# Substitutions in a nanobody against a calponin-homology domain protein

The target was a calponin-homology (CH) domain-containing protein from Euteleostomi.

Target sequence: MRLTDKTISTSLPVVDLIDAIQPGSINYDLVKTGSLSDEDKHENAKYAVSMARRIGARVYALPDDLVEVKPKMVMTVFACLMGRGMKV

Starting nanobody, numbered sequentially along the chain: DVQLVESGGGSVQAGGSLRLSCAASGRTDGIFASAWFRQAPGKEREFVVAIDRSTGAPSYADSVKGRFTISVDNAKDTVYLQMNSLKPEDTAVYYCAAVGYSGYTGKVELYWGLGTQVTVSS

Backbone model:
Amino acid sequence: MRLTDKTISTSLPVVDLIDAIQPGSINYDLVKTGSLSDEDKHENAKYAVSMARRIGARVYALPDDLVEVKPKMVMTVFACLMGRGMKV
Amino acid sequence: DVQLVESGGGSVQAGGSLRLSCAASGRTDGIFASAWFRQAPGKEREFVVAIDRSTGAPSYADSVKGRFTISVDNAKDTVYLQMNSLKPEDTAVYYCAAVGYSGYTGKVELYWGLGTQVTVSS
């Protein structure tokens, strides 16, 4: 799997990173996979942003920034999450 | 499945330069973002810079813009941080971080190095 605009627009890389930082934090039953409609992508993005904030990342991005793959906003999301990833 | 090892830290006088390296080993082909963070004694970990590994686009913290430069040597799986015009305020342990798809799980994972000390004296 490679990170692409198509992949980023699903918010799955962001969701997966949140779960990597805090295992068990993501309810994957709520995450849409496969061939996603625009509504599916927006719902995933809303969940991803909400869960990023719940684990303490100070994310300013909106769900649409992920769906539309706005480059600077996408990088700020990854950077904020990396900063909250506490290795032990 | 990925190990990160920083090197290049040390002591330097204010105004000097250092170059940090972050060598990645293991199944590194899934890495799509790399970053440097730093932590001074008694302070929280602070973002320094991140780089999008597919586009090469960097994003710097304001405190280091114009003084620090991130670069990547894909052939060596190594990320560099060139630090110029160093200030005492730059004194910290510098940590390399990477995010990528795990070759084992196929999921996105976060990897950290153990850090390298940078000390800038007046």

Every structure and outcome here came from a computer prediction, and none was measured at the bench.

## Variant 1: Ala35→Tyr + Tyr101→Asn

Computed binding went down with Ala35→Tyr + Tyr101→Asn. In CDR3, Tyr101 had rested against the target's Met1, Arg2 and Leu3, whereas the shorter asparagine reached only Met1. In CDR1, Tyr35 kept alanine's contact with target Met82, added Ala79 and hydrogen-bonded to the Met75 backbone. The whole nanobody also shifted, so the cost may have come from lost aromatic packing, from accommodating the new tyrosine, or from both.

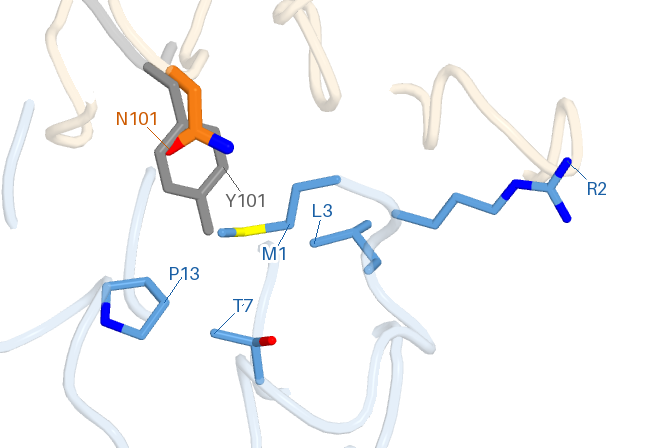
Tyr101→Asn beside target Met1, Arg2 and Leu3, with the old side chain in gray, the new one in orange and target residues in blue. Only one of the repeated predictions is pictured each time, with dashes for its possible hydrogen bonds; the text follows the consensus of the predictions, so the two can differ.

## Variant 2: Val99→Gly + Tyr101→His

Val99→Gly + Tyr101→His underperformed the starting design in silico by a wide margin. Val99 had touched the target's hydrophobic Leu17 and Met82, but the variant could not be placed reliably, leaving no new contacts to inspect. Glycine removes the side chain and loosens a loop, while histidine is smaller than tyrosine, so either could have undermined CDR3.

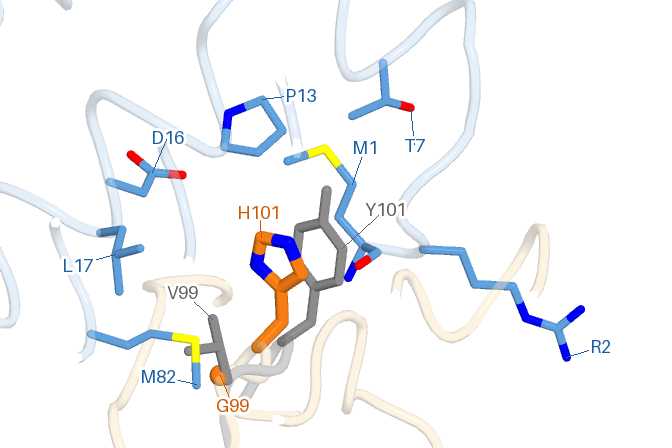
Val99→Gly + Tyr101→His near target Met1, Arg2, Leu17 and Met82.

## Variant 3: Ser34→Ala + Asp52→Lys

Ser34→Ala + Asp52→Lys was predicted to be very harmful. Position 34 lost only a marginal contact with target Met82, and Lys52 in CDR2 lay against target Met75 as the aspartate had. The charge reversal may have mattered, but the contacts did not explain so large a drop.

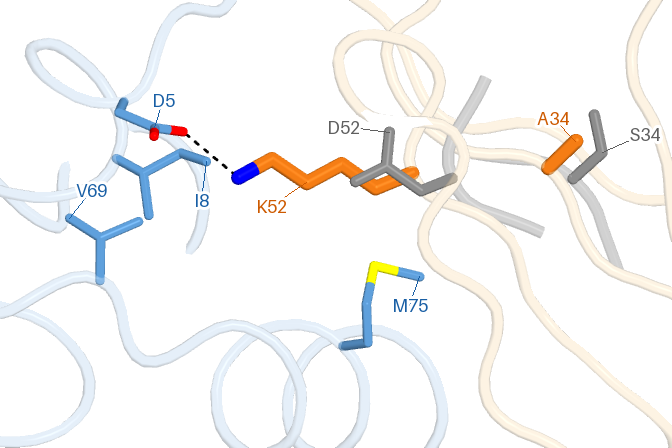
Ser34→Ala + Asp52→Lys with target Asp5, Ile8, Val69 and Met75.

## Variant 4: Asp52→Thr + Tyr101→Phe + Leu110→Glu

With Asp52→Thr + Tyr101→Phe + Leu110→Glu, computed binding fell. Thr52 stayed on target Met75, and Phe101 held target Met1 and Leu3 but let go of Arg2. In CDR3, Glu110 traded leucine's packing against target Met82 and Gly85 for a salt bridge to Arg84. A charged group must shed water to pair up, so the bridge may not have repaid the lost hydrophobic contact.

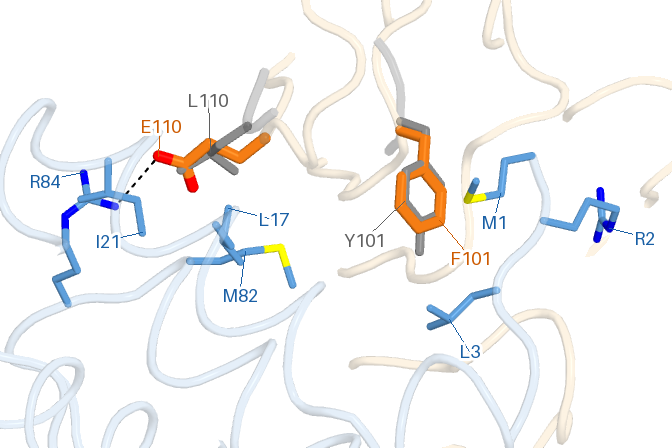
Tyr101→Phe + Leu110→Glu among target Met1, Arg2, Leu3, Met82 and Arg84.

## Variant 5: Ala35→Gln + Tyr101→Phe

Ala35→Gln + Tyr101→Phe sent computed binding sharply down, and no dependable binding geometry emerged. Phe101 had still allowed a defined complex in variant 4, which cast suspicion on placing a polar glutamine where alanine had met target Met82. Neither substitution was tested alone, however.

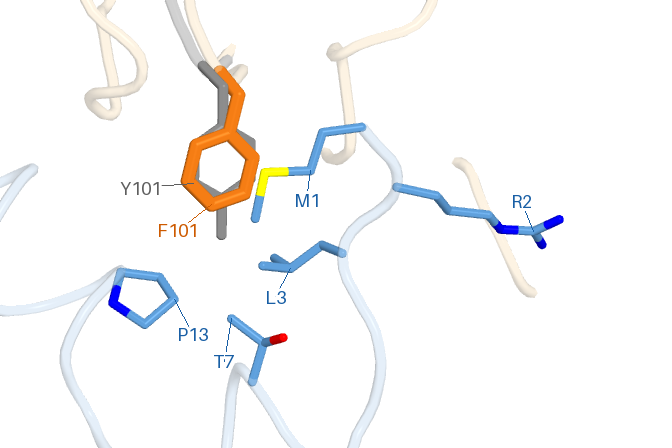
Tyr101→Phe alongside target Met1, Arg2, Leu3, Thr7 and Pro13.

## Variant 6: Ala33→Ile + Val99→Leu

Ala33→Ile + Val99→Leu outperformed the starting design in silico and became the current lead. Ala33 in CDR1 had made no stable contact, but isoleucine reached the target's helical Met75, Phe78 and Met82. Leu99 retained target Leu17 and Met82 and added Phe78. Both larger side chains thus converged on one hydrophobic patch, plausibly burying it more fully, although their contributions could not be separated.

Elsewhere, binder Ala50 met target Met75 and binder Lys107 met target Asp16, while binder Ala35 eased away from target Met82.

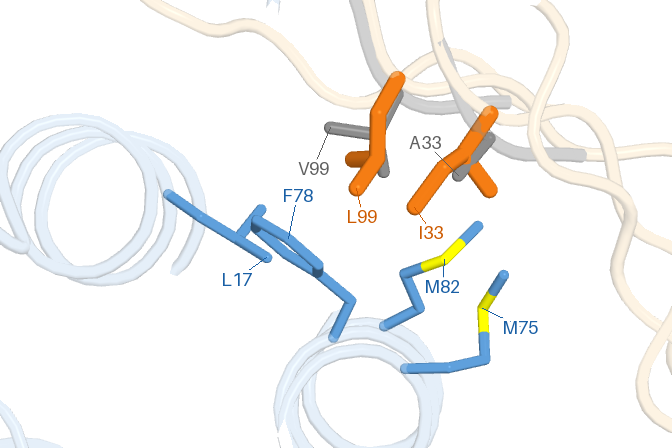
Ala33→Ile + Val99→Leu with target Leu17, Met75, Phe78 and Met82.

## Variant 7: Tyr101→Asp + Leu110→Tyr

Added to the current lead, Tyr101→Asp + Leu110→Tyr was predicted to be harmful. Tyr110 spread across target Leu17, Ala20, Ile21, Gly85 and Lys87 and hydrogen-bonded to the Gly85 backbone, but it left Met82. Asp101 replaced the ring's packing on target Met1 and Arg2 with a hydrogen bond to the Met1 backbone. The wider footprint apparently did not make up for the packing that was surrendered.

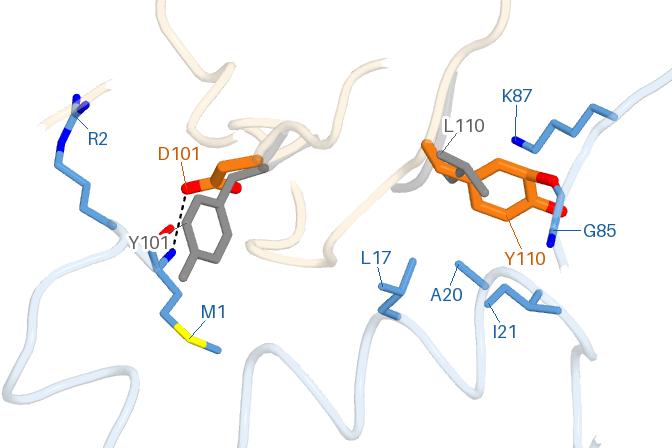
Tyr101→Asp + Leu110→Tyr near target Met1, Arg2, Leu17, Ala20, Ile21, Gly85 and Lys87.

## Variant 8: Phe32→Tyr + Ile51→Val + Ser59→Gly

Phe32→Tyr + Ile51→Val + Ser59→Gly underperformed the current lead in silico. In CDR1, Tyr32 preserved the contacts with target Leu3 and Phe78 and added Ile8. In CDR2, position 51 still only grazed target Met75, and position 59 lost its faint contact there. Binder Lys107 also came off target Asp16. The contacts offered no clear cause, though a hydroxyl in nonpolar surroundings or a more flexible CDR2 could have contributed.

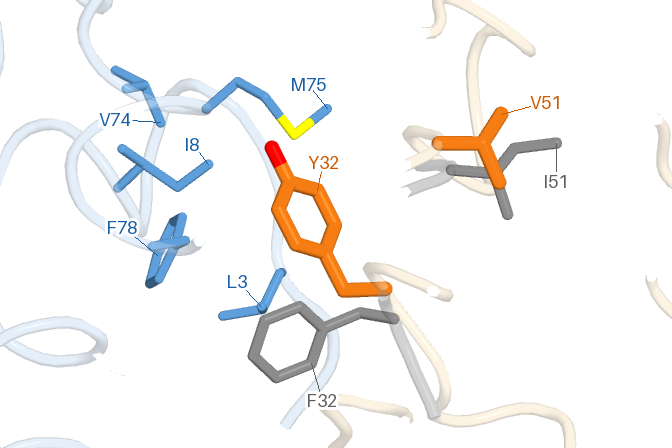
Phe32→Tyr + Ile51→Val beside target Leu3, Ile8, Met75 and Phe78.

## Variant 9: Phe32→Ile + Lys107→Arg

Computed binding declined with Phe32→Ile + Lys107→Arg. In CDR3, Arg107 exchanged lysine's contact with target Asp16 for a salt bridge to Asp19, plus a hydrogen bond and packing with Tyr28. Meanwhile, Ile32 kept target Leu3 but lost Phe78. Removing the aromatic ring may have cost more than the new polar interactions returned.

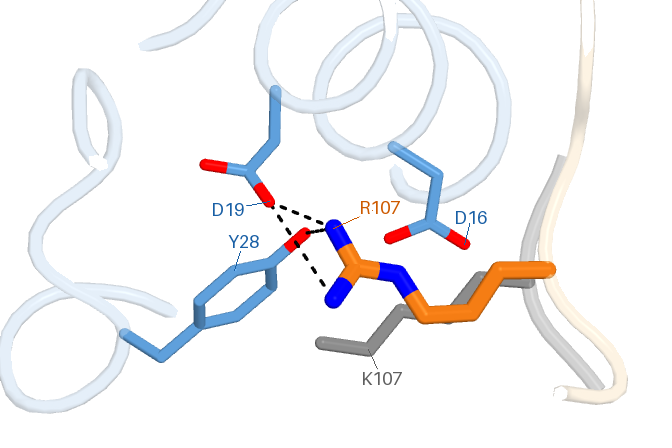
Lys107→Arg with target Asp16, Asp19 and Tyr28.

## Variant 10: Lys107→Arg + Val108→Ile

Lys107→Arg + Val108→Ile was predicted to be helpful, and both substitutions joined the current lead. This time Arg107 left target Asp16 without finding a lasting partner. Ile108 lay against target Asp16 and Leu17, where valine had also touched Pro13. Isoleucine's extra carbon might have fitted that helix more snugly, but the contacts themselves did not account for the gain.

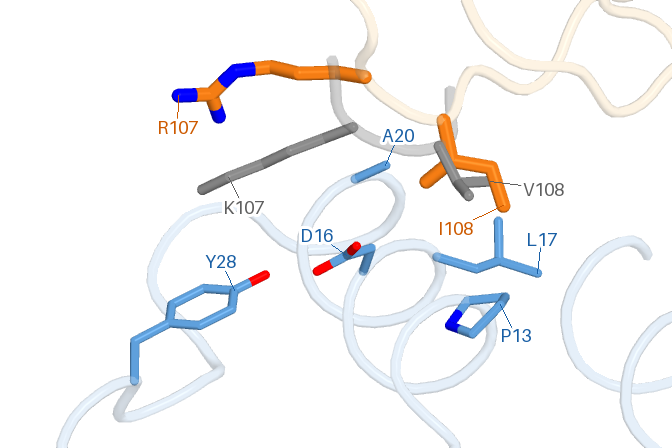
Lys107→Arg + Val108→Ile near target Pro13, Asp16, Leu17 and Tyr28.

## Variant 11: Asp52→Ile + Ala98→Phe

In silico, Asp52→Ile + Ala98→Phe underperformed the current lead. Ile52 turned a by now glancing contact with target Met75 into proper packing, while Phe98 in CDR3 lost alanine's slight touch on target Met82. Binder Tyr101 gained target Pro13 and a hydrogen bond to Asp16, but binder Phe32 slipped off target Leu3. That rearrangement may have offset any benefit of a hydrophobic residue at 52.

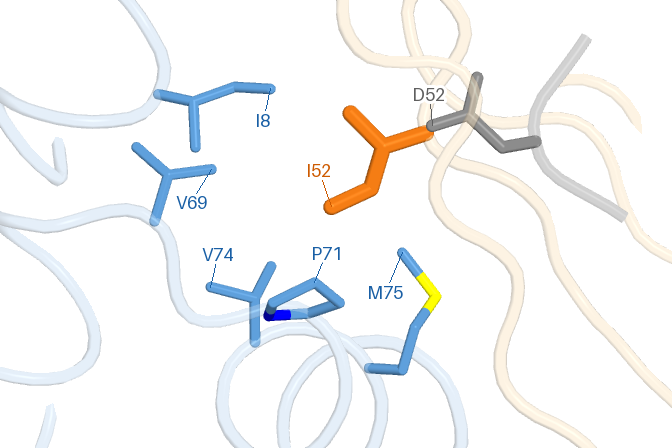
Asp52→Ile among target Ile8, Val69, Pro71, Val74 and Met75.

## Variant 12: Ala35→Phe + Ala98→Phe + Leu110→Pro

Computed binding went up with Ala35→Phe + Ala98→Phe + Leu110→Pro, and all three were carried forward. Where Ala35 had only brushed target Met82, phenylalanine covered Phe78, Ala79 and Met82. Pro110 kept target Met82 and swapped Gly85 for Leu17, while Phe98 hardly met the target.

The framework engaged further too, with binder Phe37 reaching target Ala79 and Met86, and binder Arg45 hydrogen-bonding to the target's Met86 backbone. In exchange, binder Phe32 and Ile33 released target Phe78 and Met82, respectively. A ring without the polar groups of tyrosine or glutamine plausibly suited this greasy helix, and proline may have stiffened CDR3, but the credit belonged to the set.

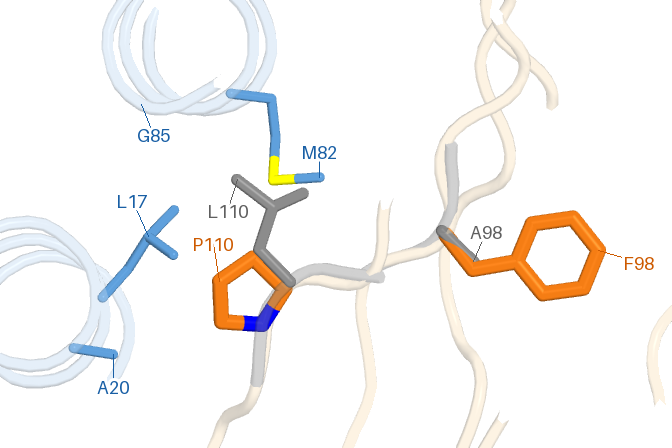
Ala98→Phe + Leu110→Pro with target Leu17, Ala20, Met82 and Gly85.

## Variant 13: Asp52→Leu + Ser59→Ile + Phe98→Met

Asp52→Leu + Ser59→Ile + Phe98→Met was predicted to be strongly harmful. Both CDR2 positions had only skimmed target Met75; now Leu52 pressed against it, and Ile59 covered target Lys72, Met75 and Thr76. Met98 remained peripheral. However, binder Ile33, Phe37 and Ala50 lost their respective contacts with target Phe78, Met86 and Met75. Added bulk in CDR2 may have disturbed the existing fit, or the change at 98 may have altered support for CDR3.

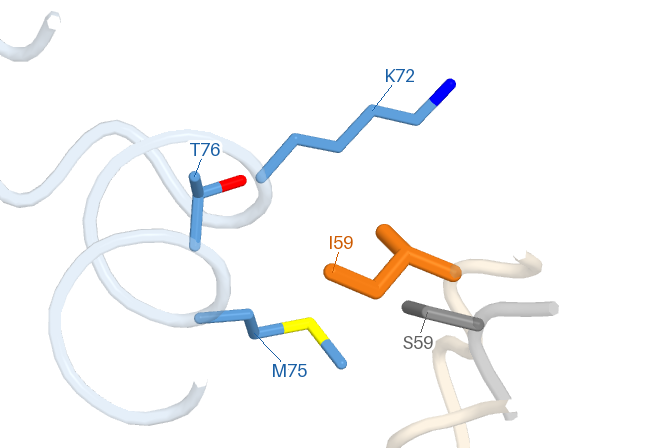
Ser59→Ile beside target Lys72, Met75 and Thr76.

## Variant 14: Phe35→Ala + Leu99→Ala + Tyr101→Arg

Phe35→Ala + Leu99→Ala + Tyr101→Arg lowered computed binding. Ala35 gave up target Phe78 and Ala79 and scarcely reached Met82, while Ala99 kept Met82 but lost Leu17 and Phe78. Arg101 merely grazed target Met1, where tyrosine had covered Met1 through Leu3. Binder Phe32 and Ile33 picked up some of the vacated surface, apparently too little to replace the missing side chains.

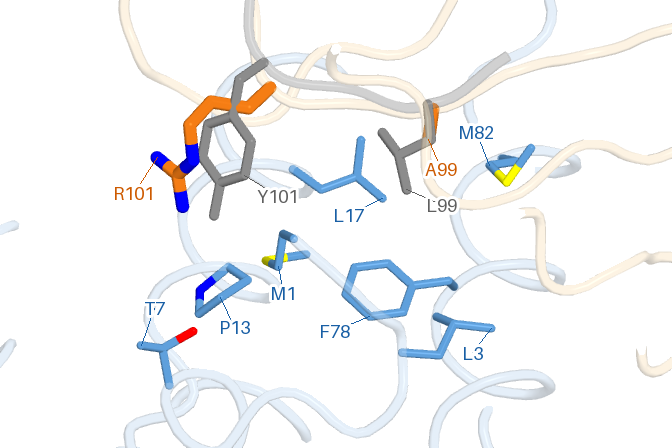
Leu99→Ala + Tyr101→Arg near target Met1, Leu3, Leu17, Phe78 and Met82.

## Variant 15: Phe32→Leu + Phe98→Ala

Phe32→Leu + Phe98→Ala badly underperformed the current lead in silico. Local contacts did not explain this, since position 32 still met target Leu3 and position 98 stayed at the fringe of target Met82. Farther away, binder Phe37 lost target Ala79 and binder Arg45 lost its hydrogen bond to target Met86, although binder Arg107 gained a salt bridge to target Asp16. One or both rings may have helped shape the binding surface indirectly.

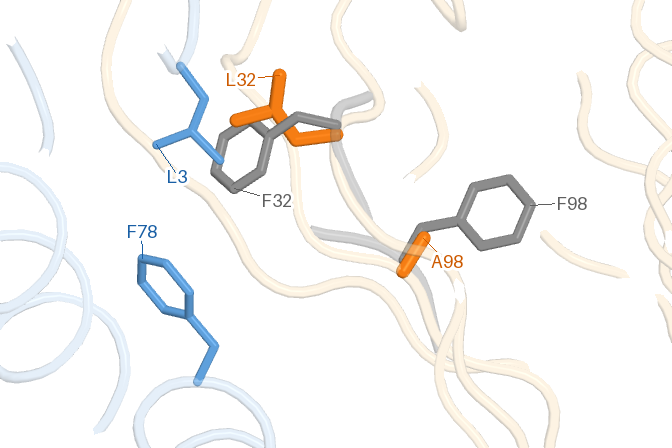
Phe32→Leu + Phe98→Ala with target Leu3 and Phe78.

## Variant 16: Ala50→Pro + Phe98→Tyr + Leu99→Val

Ala50→Pro + Phe98→Tyr + Leu99→Val was predicted to be harmful. Pro50 stayed against target Met75, and Tyr98 was as marginal to the interface as phenylalanine. Val99 held target Leu17 and Met82 but fell short of Phe78, which binder Phe32 touched instead. The shorter reach was one plausible cause, and backbone strain from proline was another.

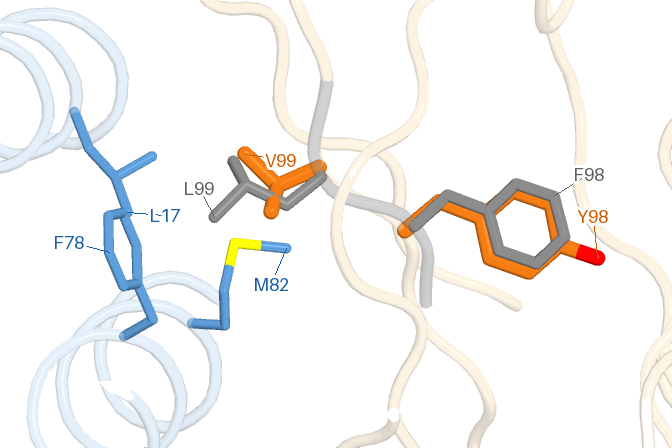
Phe98→Tyr + Leu99→Val alongside target Leu17, Phe78 and Met82.

## The resulting design

Variant 12 was the best overall, with computed binding far above that of the starting nanobody. It carried Ala33→Ile + Ala35→Phe + Ala98→Phe + Val99→Leu + Lys107→Arg + Val108→Ile + Leu110→Pro.

Final sequence: DVQLVESGGGSVQAGGSLRLSCAASGRTDGIFISFWFRQAPGKEREFVVAIDRSTGAPSYADSVKGRFTISVDNAKDTVYLQMNSLKPEDTAVYYCAFLGYSGYTGRIEPYWGLGTQVTVSS

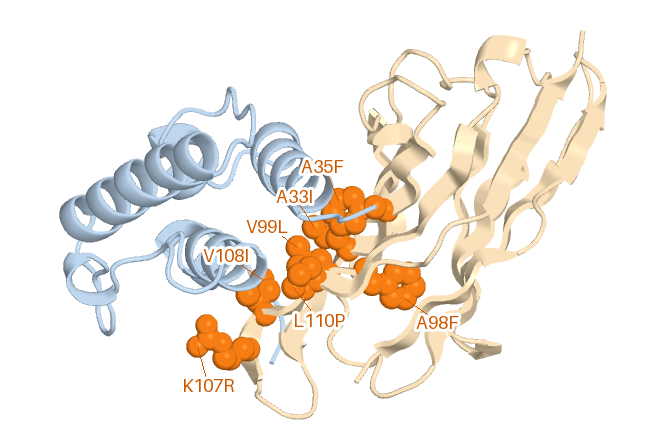
The whole final complex, with the target in pale blue, the binder in pale orange and side chains that differ from the start as orange spheres.

## What this target wanted from a binder

The predictions favored close hydrophobic coverage of the target's Met75, Phe78, Ala79 and Met82, together with Leu17. On the binder, that meant isoleucine at 33, phenylalanine at 35, leucine at 99 and nonpolar residues at 108 and 110, here isoleucine and proline. Binder Tyr101 covered the target's first three residues, with binder Phe32 joining it on Leu3.

The unchanged framework extended the modelled interface. Binder Phe37, Arg45, Phe47, Tyr95 and Trp112 lined the target stretch from Ala79 to Val88, and binder Glu44 formed a salt bridge with target Arg58.

Because substitutions always came in groups, preferences at single positions remained inferences. Every variant that replaced binder Phe32, Asp52 or Tyr101 underperformed in silico, as did every one that removed Phe98 once it was installed, even though 52 and 98 made little direct contact in the best design. The predictions therefore favored keeping those residues and avoiding a smaller side chain at 99, polar groups at 35, and salt bridges or hydrogen bonds gained at the expense of hydrophobic packing.